The starting design was a 70-residue minibinder, modelled with two helices lying against the XisI protein from Runella.

Target sequence: MEKLKQYQTILCELVENFAQTPFSVQPNLENQAITDTVHNHFQVVTLGWENNKFVFETVLHFDIKDGKIWIQQNWTDILIDEELIRRGVNKEDIILGFLPPYAREYAQLTA

Starting sequence: SKEELKKAVVKAYLRVRRFLSKMMKALFDAISASSDDDEDTPDMASKIRRMYREAMKILEDIIDKAFKRL

Predicted structure:
């Protein structure tokens, strides 16, 4: 099975499922899933009016680069690394892109 | 050693980040379970979300500054 296609499907489903969750208590806010399987960008933005403030925030962003899923943003209540593993992503294919480059090697223990 | 300290800093950062996500979920679950008809629910949900955003921004700044001092 093509791993790239599998990961694209997982990311599309994840962001689309998250975006379908309504803001029942904030009727003027919404989540929008934005996916690009050509360039491998997958994100959710939260936008609208929260009380008297306009909100426009990327709350989830993933990239696929060289067969790996980069978690670039997670401002949600989802434990994204665990959720990706549950959906079939290999642990070694998950990159914590929100960490500074110099910190990433310390996130995975190497002897 | 400095290498062990760097590992500890990243580990601590990831543990705190995981804790914040779990806390946010627990708070939202509690609001959903107890107050479908409470007029204050939108204000509480908004405060939880903004507090989480501020905590995450602070945490991201801390990891960068901690590593620059090592």
């Amino acid at each position: 099975m093509e791993k790239l296609k599998q990961y694209q499907t997982i990311l599309c489903e994840l962001v689309e499922n998250f975006a379908q969750t309504p803001f029942s208590v904030q009727p003027n806010l919404e989540n929008q899933a934005i996916t690009d399987t050509v360039h491998n960008h997958f994100q959710v933005v939260t936008l609208g009016w929260e009380n008297n403030k306009f909100v426009f925030e990327t709350v989830l962003h993933f990239d696929i680069k060289d067969g790996k899923i980069w978690i670039q943003q997670n401002w949600t209540d989802i434990l994204i690394d665990e959720e990706l593993i549950r959906r079939g992503v290999n642990k070694e294919d998950i990159i914590l892109g929100f960490l500074p480059p110099y910190a990433r090697e310390y996130a995975q223990l190497t002897a | 050693s400095k290498e062990e300290l760097k590992k500890a800093v990243v580990k601590a950062y990831l543990r705190v980040r995981r804790f914040l996500s779990k806390m946010m979920k627990a708070l939202f679950d509690a609001i959903s379970a107890s107050s479908d008809d409470d007029e204050d629910t939108p204000d509480m949900a908004s405060k939880i979300r903004r507090m989480y955003r501020e905590a995450m921004k602070i945490l991201e700044d801390i990891i960068d500054k901690a590593f620059k001092r090592l």

Nothing was measured in the laboratory, so all structures and binding effects here are computational predictions. Binder helix 1 ran from the target's Tyr106, across its hydrophobic Leu96, Phe98 and Leu99, to its Thr76 and Asp77. Helix 2 formed salt bridges with target Glu50 and Glu57, crossed target Trp75 and placed binder Phe67 against target Tyr102, Ala103 and Tyr106. Each design was made from, and compared with, the best one so far, called the parent.

For the p.Arg17Met/p.Arg18Asn/p.Pro42Ile/p.Arg53Leu variant, the interface was predicted to bind worse. The residues replacing the arginines still packed against the target, but position 17 lost its hydrogen bond to the backbone of target Asn74, and positions 18 and 53 lost salt bridges to target Glu82 and Glu57. Packing alone apparently could not replace these polar contacts.

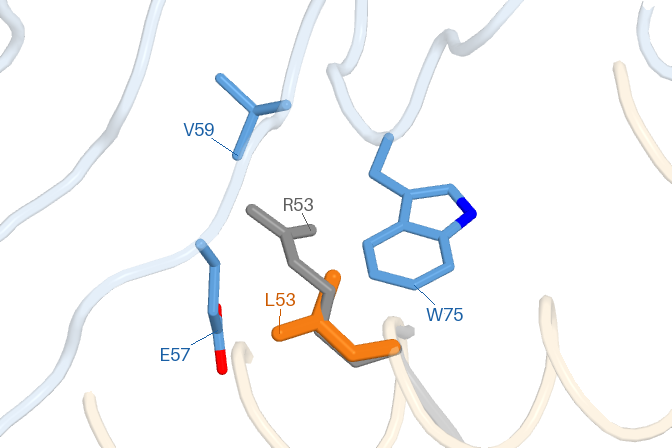
The p.Arg53Leu change near target Glu57, Val59 and Trp75, with the old side chain gray, the new one orange and target residues blue. Only one of the repeated predictions is pictured each time, with dashes for its possible hydrogen bonds; some don't hold up in repeat predictions, and the text doesn't count them.

For p.Lys6Tyr/p.Ala45Ile/p.Arg49Ser/p.Asp64Phe, the model expected binding to fall sharply. No reliable pose emerged. In the parent, binder Arg49 paired with target Glu50 and Glu57, and binder Asp64 hydrogen-bonded to target Tyr102. A short, neutral serine and a nonpolar phenylalanine could not be expected to fill those roles.

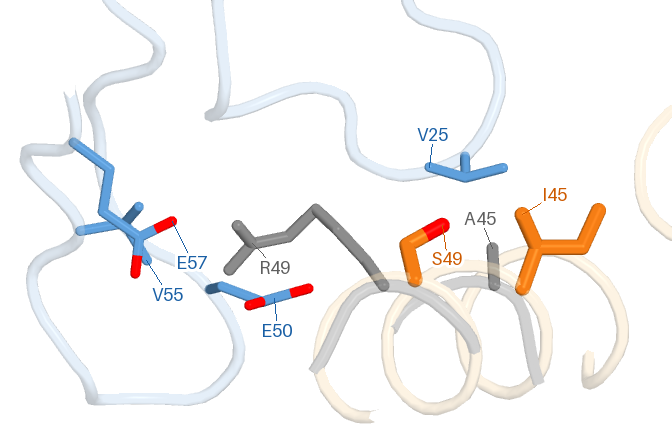
The p.Arg49Ser and p.Ala45Ile changes near target Val25, Glu50, Val55 and Glu57.

The sequence containing p.Lys7Leu/p.Met24Asp was predicted to bind more loosely, and its placement was uncertain. Binder Lys7 had rested on target Tyr106, and binder Met24 on target Thr76 and Asp77. An aspartate at 24 may have been repelled by that acidic neighbour.

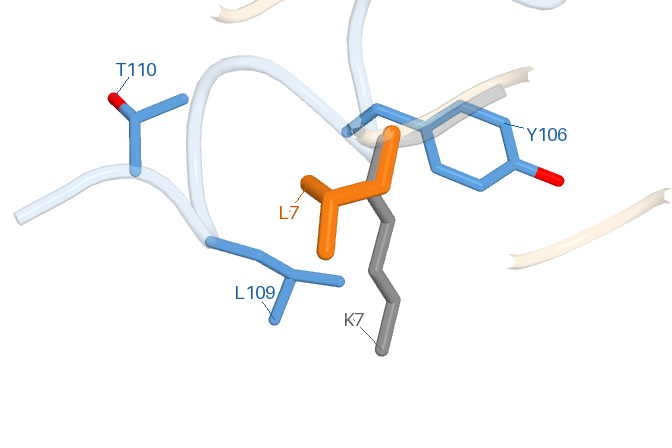
The p.Lys7Leu change near target Tyr106, Leu109 and Thr110.

In the model, p.Arg17His/p.Met24Phe/p.Phe67Val strongly disfavored complex formation, leaving no trustworthy pose. Histidine may have been too short to reach the target's Asn74 backbone, and valine offered much less surface than phenylalanine to target Tyr102, Ala103 and Tyr106.

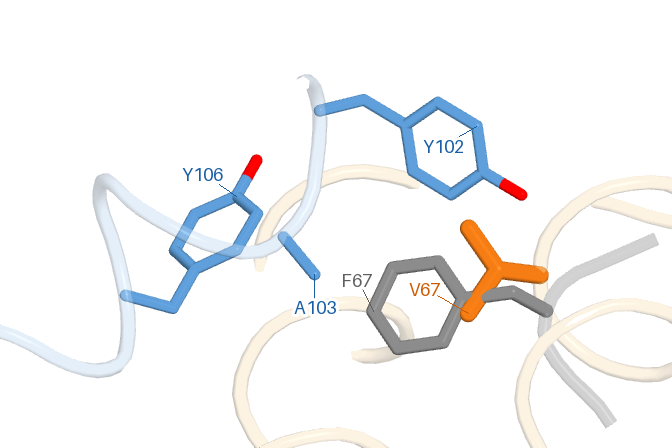
The p.Phe67Val change near target Tyr102, Ala103 and Tyr106.

For the p.Glu3Arg/p.Ser21Asn/p.Thr41Ala variant, the computed interface bound better. Binder Arg3 turned a like-charge encounter with target Glu105 into a salt bridge. Binder Ser21 had merely packed on target Asp77, whereas the asparagine hydrogen-bonded to the backbone of target Asn74 and Thr76 and packed on target Trp75. Binder Ala41 mostly withdrew from target Val25. Either new polar interaction could have helped, and all three changes passed into the new parent.

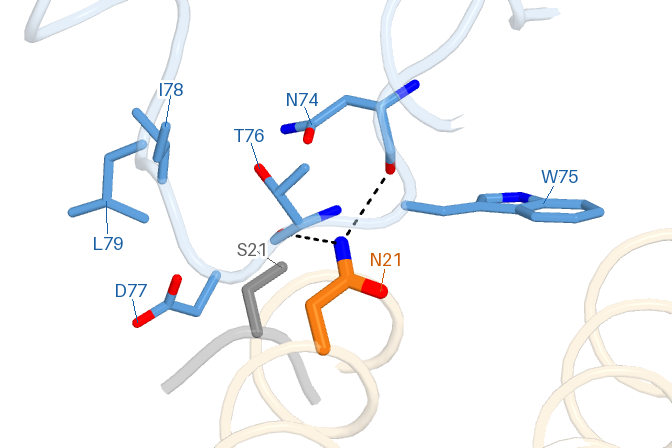
The p.Ser21Asn change beside target Asn74, Trp75, Thr76 and Asp77.

With p.Lys25Met/p.Pro42Trp/p.Arg49Phe, binding was expected to drop steeply. The model could not place this design with confidence. Phenylalanine at 49 could form neither salt bridge to target Glu50 or Glu57, and tryptophan added considerable bulk where binder Pro42 had only grazed the target.

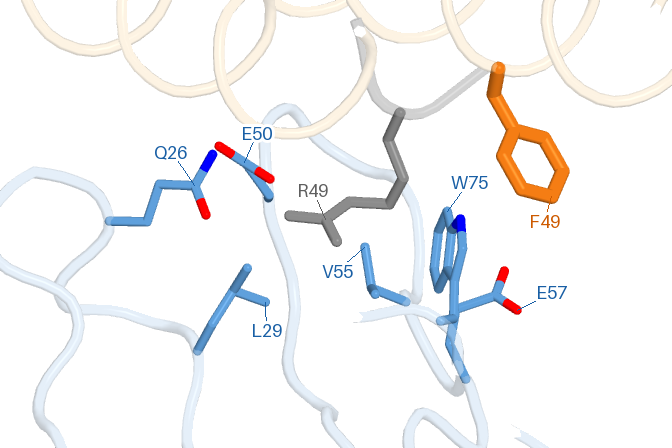
The p.Arg49Phe change near target Glu50, Val55, Glu57 and Trp75.

The design carrying p.Ala45Tyr/p.Met56Lys/p.Phe67Tyr was predicted to bind much more loosely. All three new side chains made contacts: binder Tyr45 with target Val25, Gln26 and Glu50, binder Lys56 with target Trp75, and binder Tyr67 through an added hydrogen bond to the backbone of target Tyr102. However, binder Arg49 lost its salt bridge to target Glu57, and binder Arg53 came off the Trp75 ring. The added contacts may have displaced more useful ones.

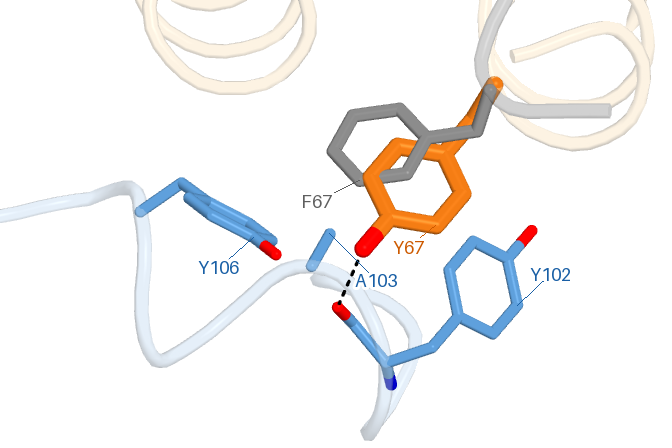
The p.Phe67Tyr change near target Tyr102, Ala103 and Tyr106.

The changes p.Lys6Asn/p.Asn21Tyr/p.Asp43Ile/p.Arg49Lys likely hindered complex formation severely, and no dependable pose was found. They removed the amide of binder Asn21 that bonded to the target backbone, and the carboxylate of binder Asp43 that bonded to target Asn51. Lysine preserved the charge at 49, but lacks the broad guanidinium group that lets arginine engage two glutamates.

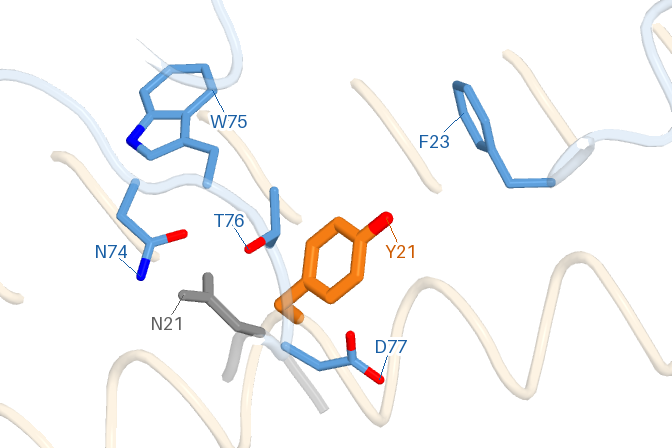
The p.Asn21Tyr change near target Phe23, Asn74, Trp75, Thr76 and Asp77.

For the p.Arg18His/p.Asp64Glu variant, the modelled interface bound better. Binder His18 packed on target Leu79 as the arginine had, while binder Glu64 lost the aspartate's hydrogen bond to target Tyr102. Nearby, binder Arg17 gained a hydrogen bond to target Gln73. That may have contributed, but the changed residues' own contacts did not explain the gain. This design became the parent.

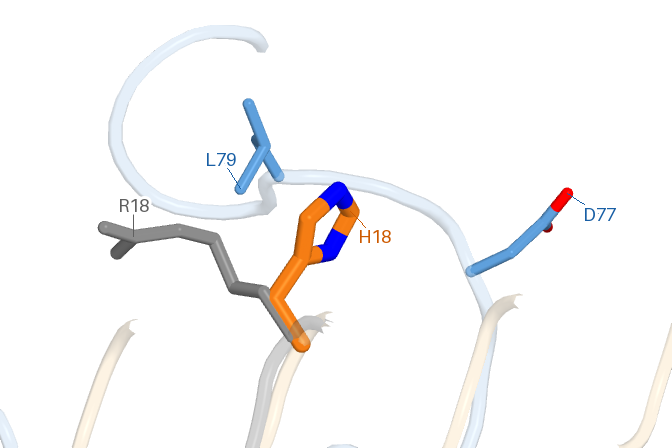
The p.Arg18His change near target Asp77 and Leu79.

For p.Lys25Val/p.Ser46Gln, the model expected binding to hold roughly steady. Binder Val25 still packed on target Asp77, though no longer on target Phe23. Binder Gln46 reached farther than serine, bonding to the backbone of target Glu50 and packing on target Lys53. The new bond brought no net benefit, and the parent was retained.

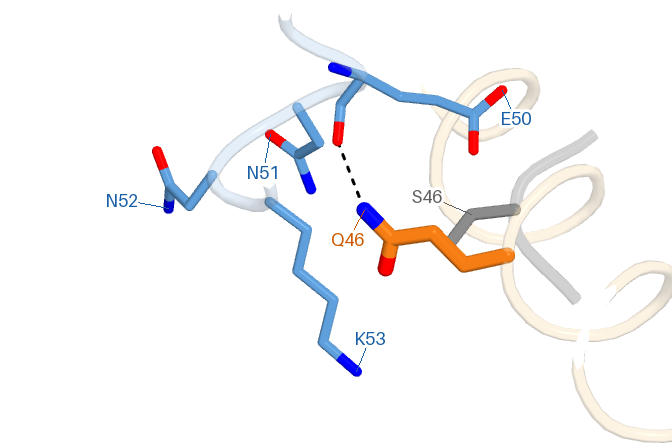
The p.Ser46Gln change beside target Glu50, Asn51, Asn52 and Lys53.

The sequence containing p.Leu14Ile/p.Asn21Phe/p.Phe28His/p.Arg53Ile bound far more loosely in the prediction. Binder Ile14 touched target Leu99 instead of Leu96 and Phe98. Binder Phe21 covered the target's Asn74–Asp77 stretch without bonding to its backbone, and binder Ile53 kept target Trp75 but lost the salt bridge to target Glu57. Again, hydrophobic contact seemed a poor substitute for polar pairing at these two sites.

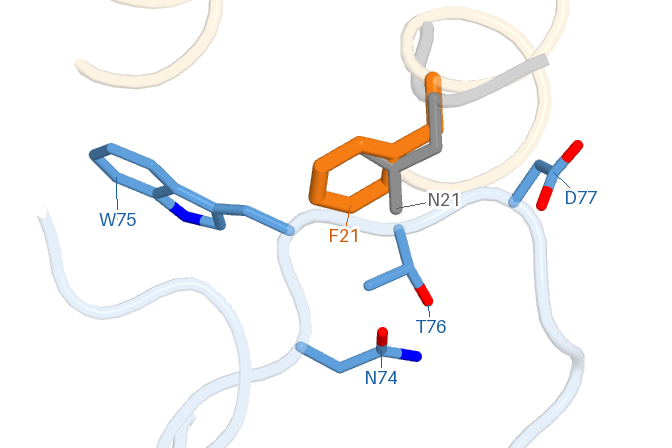
The p.Asn21Phe change beside target Asn74, Trp75, Thr76 and Asp77.

Computationally, p.Val10Tyr/p.Arg17Leu/p.Phe28Thr weighed heavily against complex formation, with no well-defined pose. Binder Val10 had nestled among target Leu99, Ala103, Tyr106 and Ala107, where tyrosine may have been too large. Leucine at 17 could not supply arginine's hydrogen bonds to target Gln73 and Asn74.

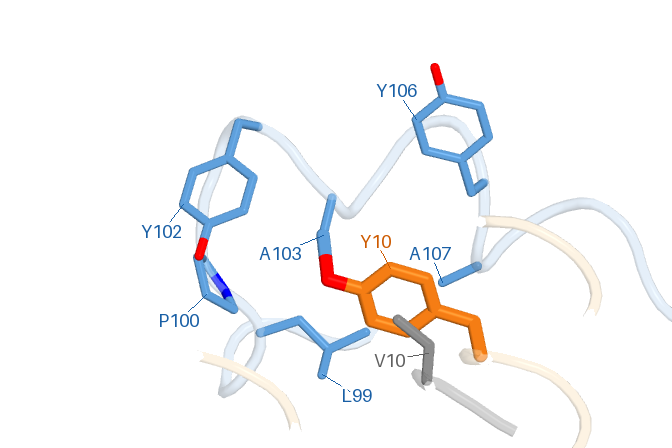
The p.Val10Tyr change among target Leu99, Ala103, Tyr106 and Ala107.

For the p.Lys7Gln/p.Ser46Gln/p.Tyr52His/p.Arg53Lys variant, the interface was predicted to bind better. Binder Gln7 kept target Tyr106 and added target Gln108, and binder His52 stayed on target Trp75. Binder Lys53, unlike the earlier leucine and isoleucine, preserved the salt bridge to target Glu57. Binder Gln46 again bonded to the backbone of target Glu50, but it had done so before without a net gain, so it could not be singled out. All four changes entered the parent.

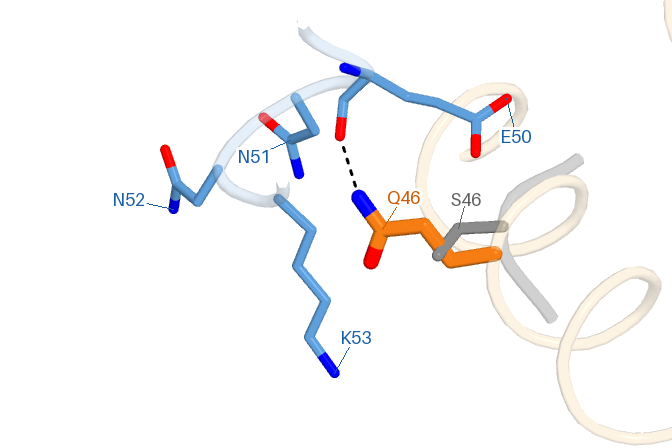
The p.Ser46Gln change near target Glu50, Asn51, Asn52 and Lys53.

With p.Lys6Leu/p.Gln7Phe/p.Asn21Ser/p.Ala45Leu, predicted binding fell. Binder Leu6 and Phe7 kept their predecessors' contacts with target Tyr106, and binder Leu45 reached target Val25. The restored serine at 21, however, lost both hydrogen bonds to the target backbone, adding to the evidence that asparagine suited this site. Binder Val10 and Tyr13 also slipped off target Leu99 and Phe98, respectively.

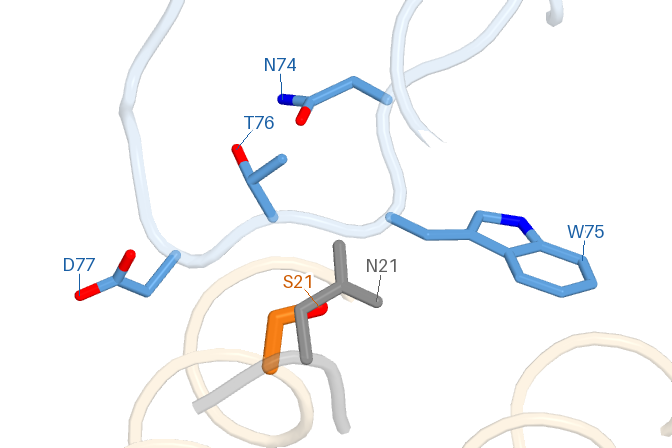
The p.Asn21Ser change beside target Asn74, Trp75, Thr76 and Asp77.

The design carrying p.Val10Leu/p.Arg49Phe was computed to bind less tightly. Binder Leu10 touched the same target residues as valine had. Binder Phe49 packed broadly, including on target Phe23, Val55 and Trp75, but gave up the salt bridges to target Glu50 and Glu57. Leaving those acids without this partner plausibly cost more than the ring gained.

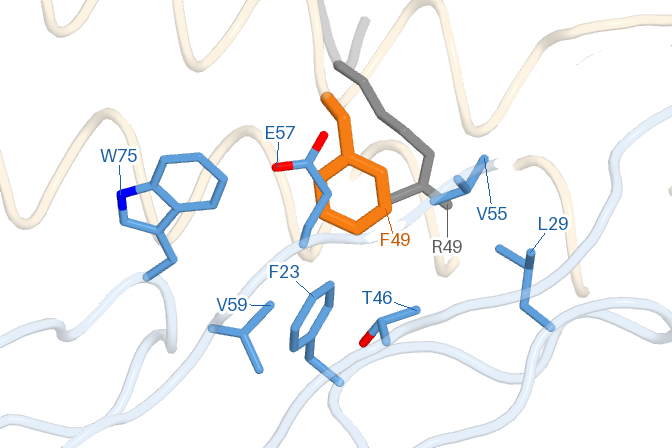
The p.Arg49Phe change among target Phe23, Val55, Glu57 and Trp75.

The changes p.Lys25Val/p.Ile63Leu/p.Leu70Val likely left complex formation about the same, and were not kept. Binder Val25 packed on target Asp77 as lysine had, and position 70 had no stable contact either way. Binder Leu63 reached target Pro100, while binder Tyr13 lost target Phe98, perhaps an even trade.

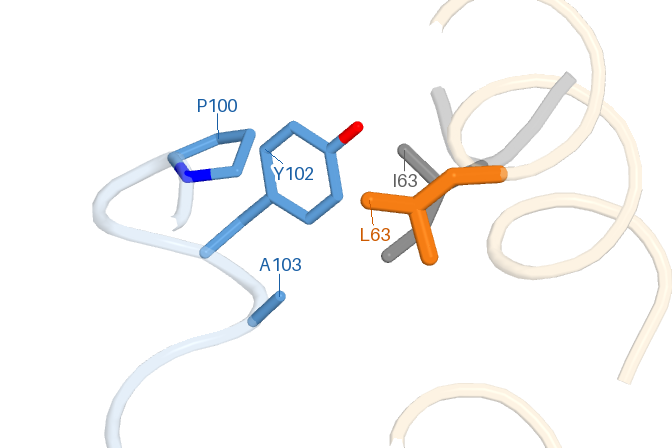
The p.Ile63Leu change near target Pro100, Tyr102 and Ala103.

For the p.Ala12Glu/p.Lys25Val/p.Asp38Glu variant, the modelled interface bound essentially no differently, so the parent stood. Binder positions 12 and 38 made no lasting contact with the target before or after. Position 25 still lay against target Asp77, suggesting that its positive charge mattered little despite the neighbouring acid.

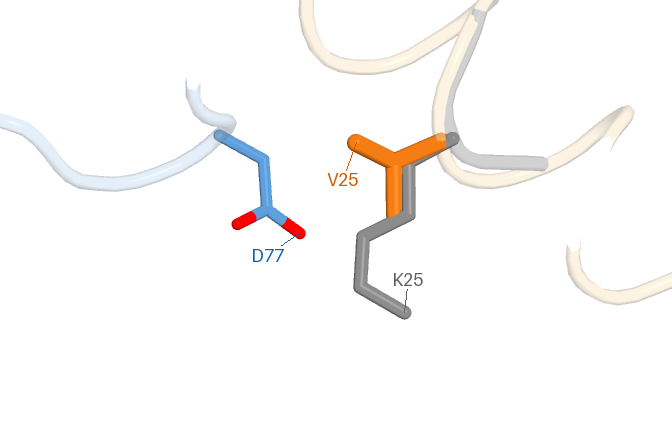
The p.Lys25Val change beside target Asp77.

For p.Lys25Val/p.Ala45Asn/p.Ile63Leu, binding was expected to stay about level, and the parent was unchanged. Binder Val25 and Leu63 repeated their contacts with target Asp77 and Pro100. Binder Asn45 only brushed target Gln26 and Glu50, apparently too lightly to matter.

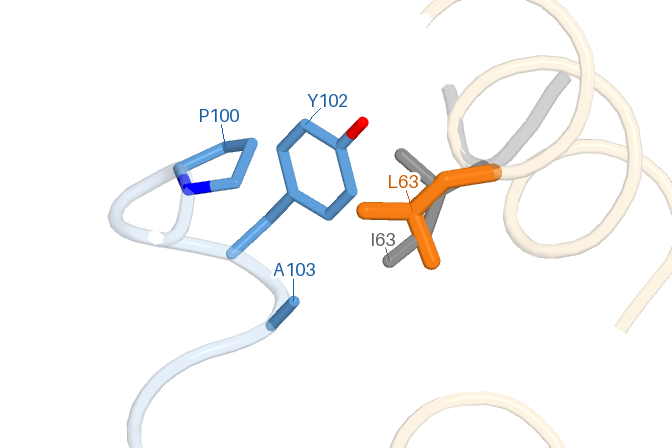
The p.Ile63Leu change beside target Pro100, Tyr102 and Ala103.

The sequence containing p.Arg17Ser/p.Phe28Val/p.Arg50Ser/p.Glu64Leu was predicted to bind far more loosely. Serine at binder position 50 removed a like-charge encounter with target Lys53, and binder Leu64 packed on target Tyr102. Binder Ser17, though, lost all of arginine's contacts with target Gln73, Asn74 and Phe98. That loss probably outweighed the gains, since every design replacing Arg17 fared worse.

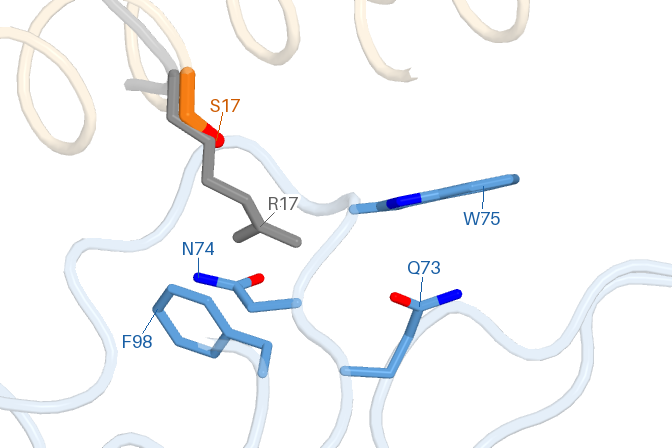
The p.Arg17Ser change near target Gln73, Asn74, Trp75 and Phe98.

The best design overall carried p.Glu3Arg/p.Lys7Gln/p.Arg18His/p.Ser21Asn/p.Thr41Ala/p.Ser46Gln/p.Tyr52His/p.Arg53Lys/p.Asp64Glu. It was predicted to bind far better than the start, with a confidently modelled interface.

Final sequence: SKRELKQAVVKAYLRVRHFLNKMMKALFDAISASSDDDEDAPDMAQKIRRMHKEAMKILEDIIEKAFKRL

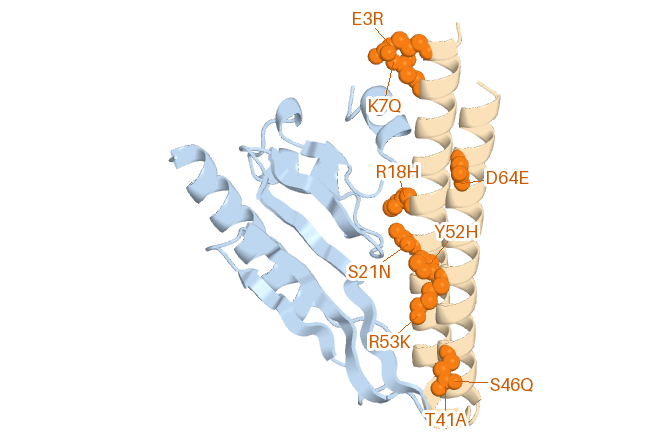
The whole final complex, with the target pale blue, the binder pale orange and side chains that differ from the start as orange spheres.

Because changes always came in groups, the preferences at single positions remained inferences. The predictions favored positive binder residues opposite the target's glutamates: Arg3 at Glu105, Arg49 between Glu50 and Glu57, and lysine or arginine at 53, reaching Glu57 while lying on Trp75. They also favored hydrogen bonds to the target's Gln73–Thr76 stretch, from the long binder Arg17 and the compact amide of binder Asn21. For hydrophobic contact, they favored keeping a small binder Val10 by target Leu99 and Tyr106, binder Tyr13 and Leu14 on target Phe98, and binder Phe67 against target Tyr102, Ala103 and Tyr106. Binder positions 12, 25, 38, 63 and 70 tolerated the changes tried. The predictions disfavored designs with bulky residues at binder positions 10, 42 or 45, and above all those that traded the polar contacts at 17, 21, 49 or 53 for hydrophobic packing.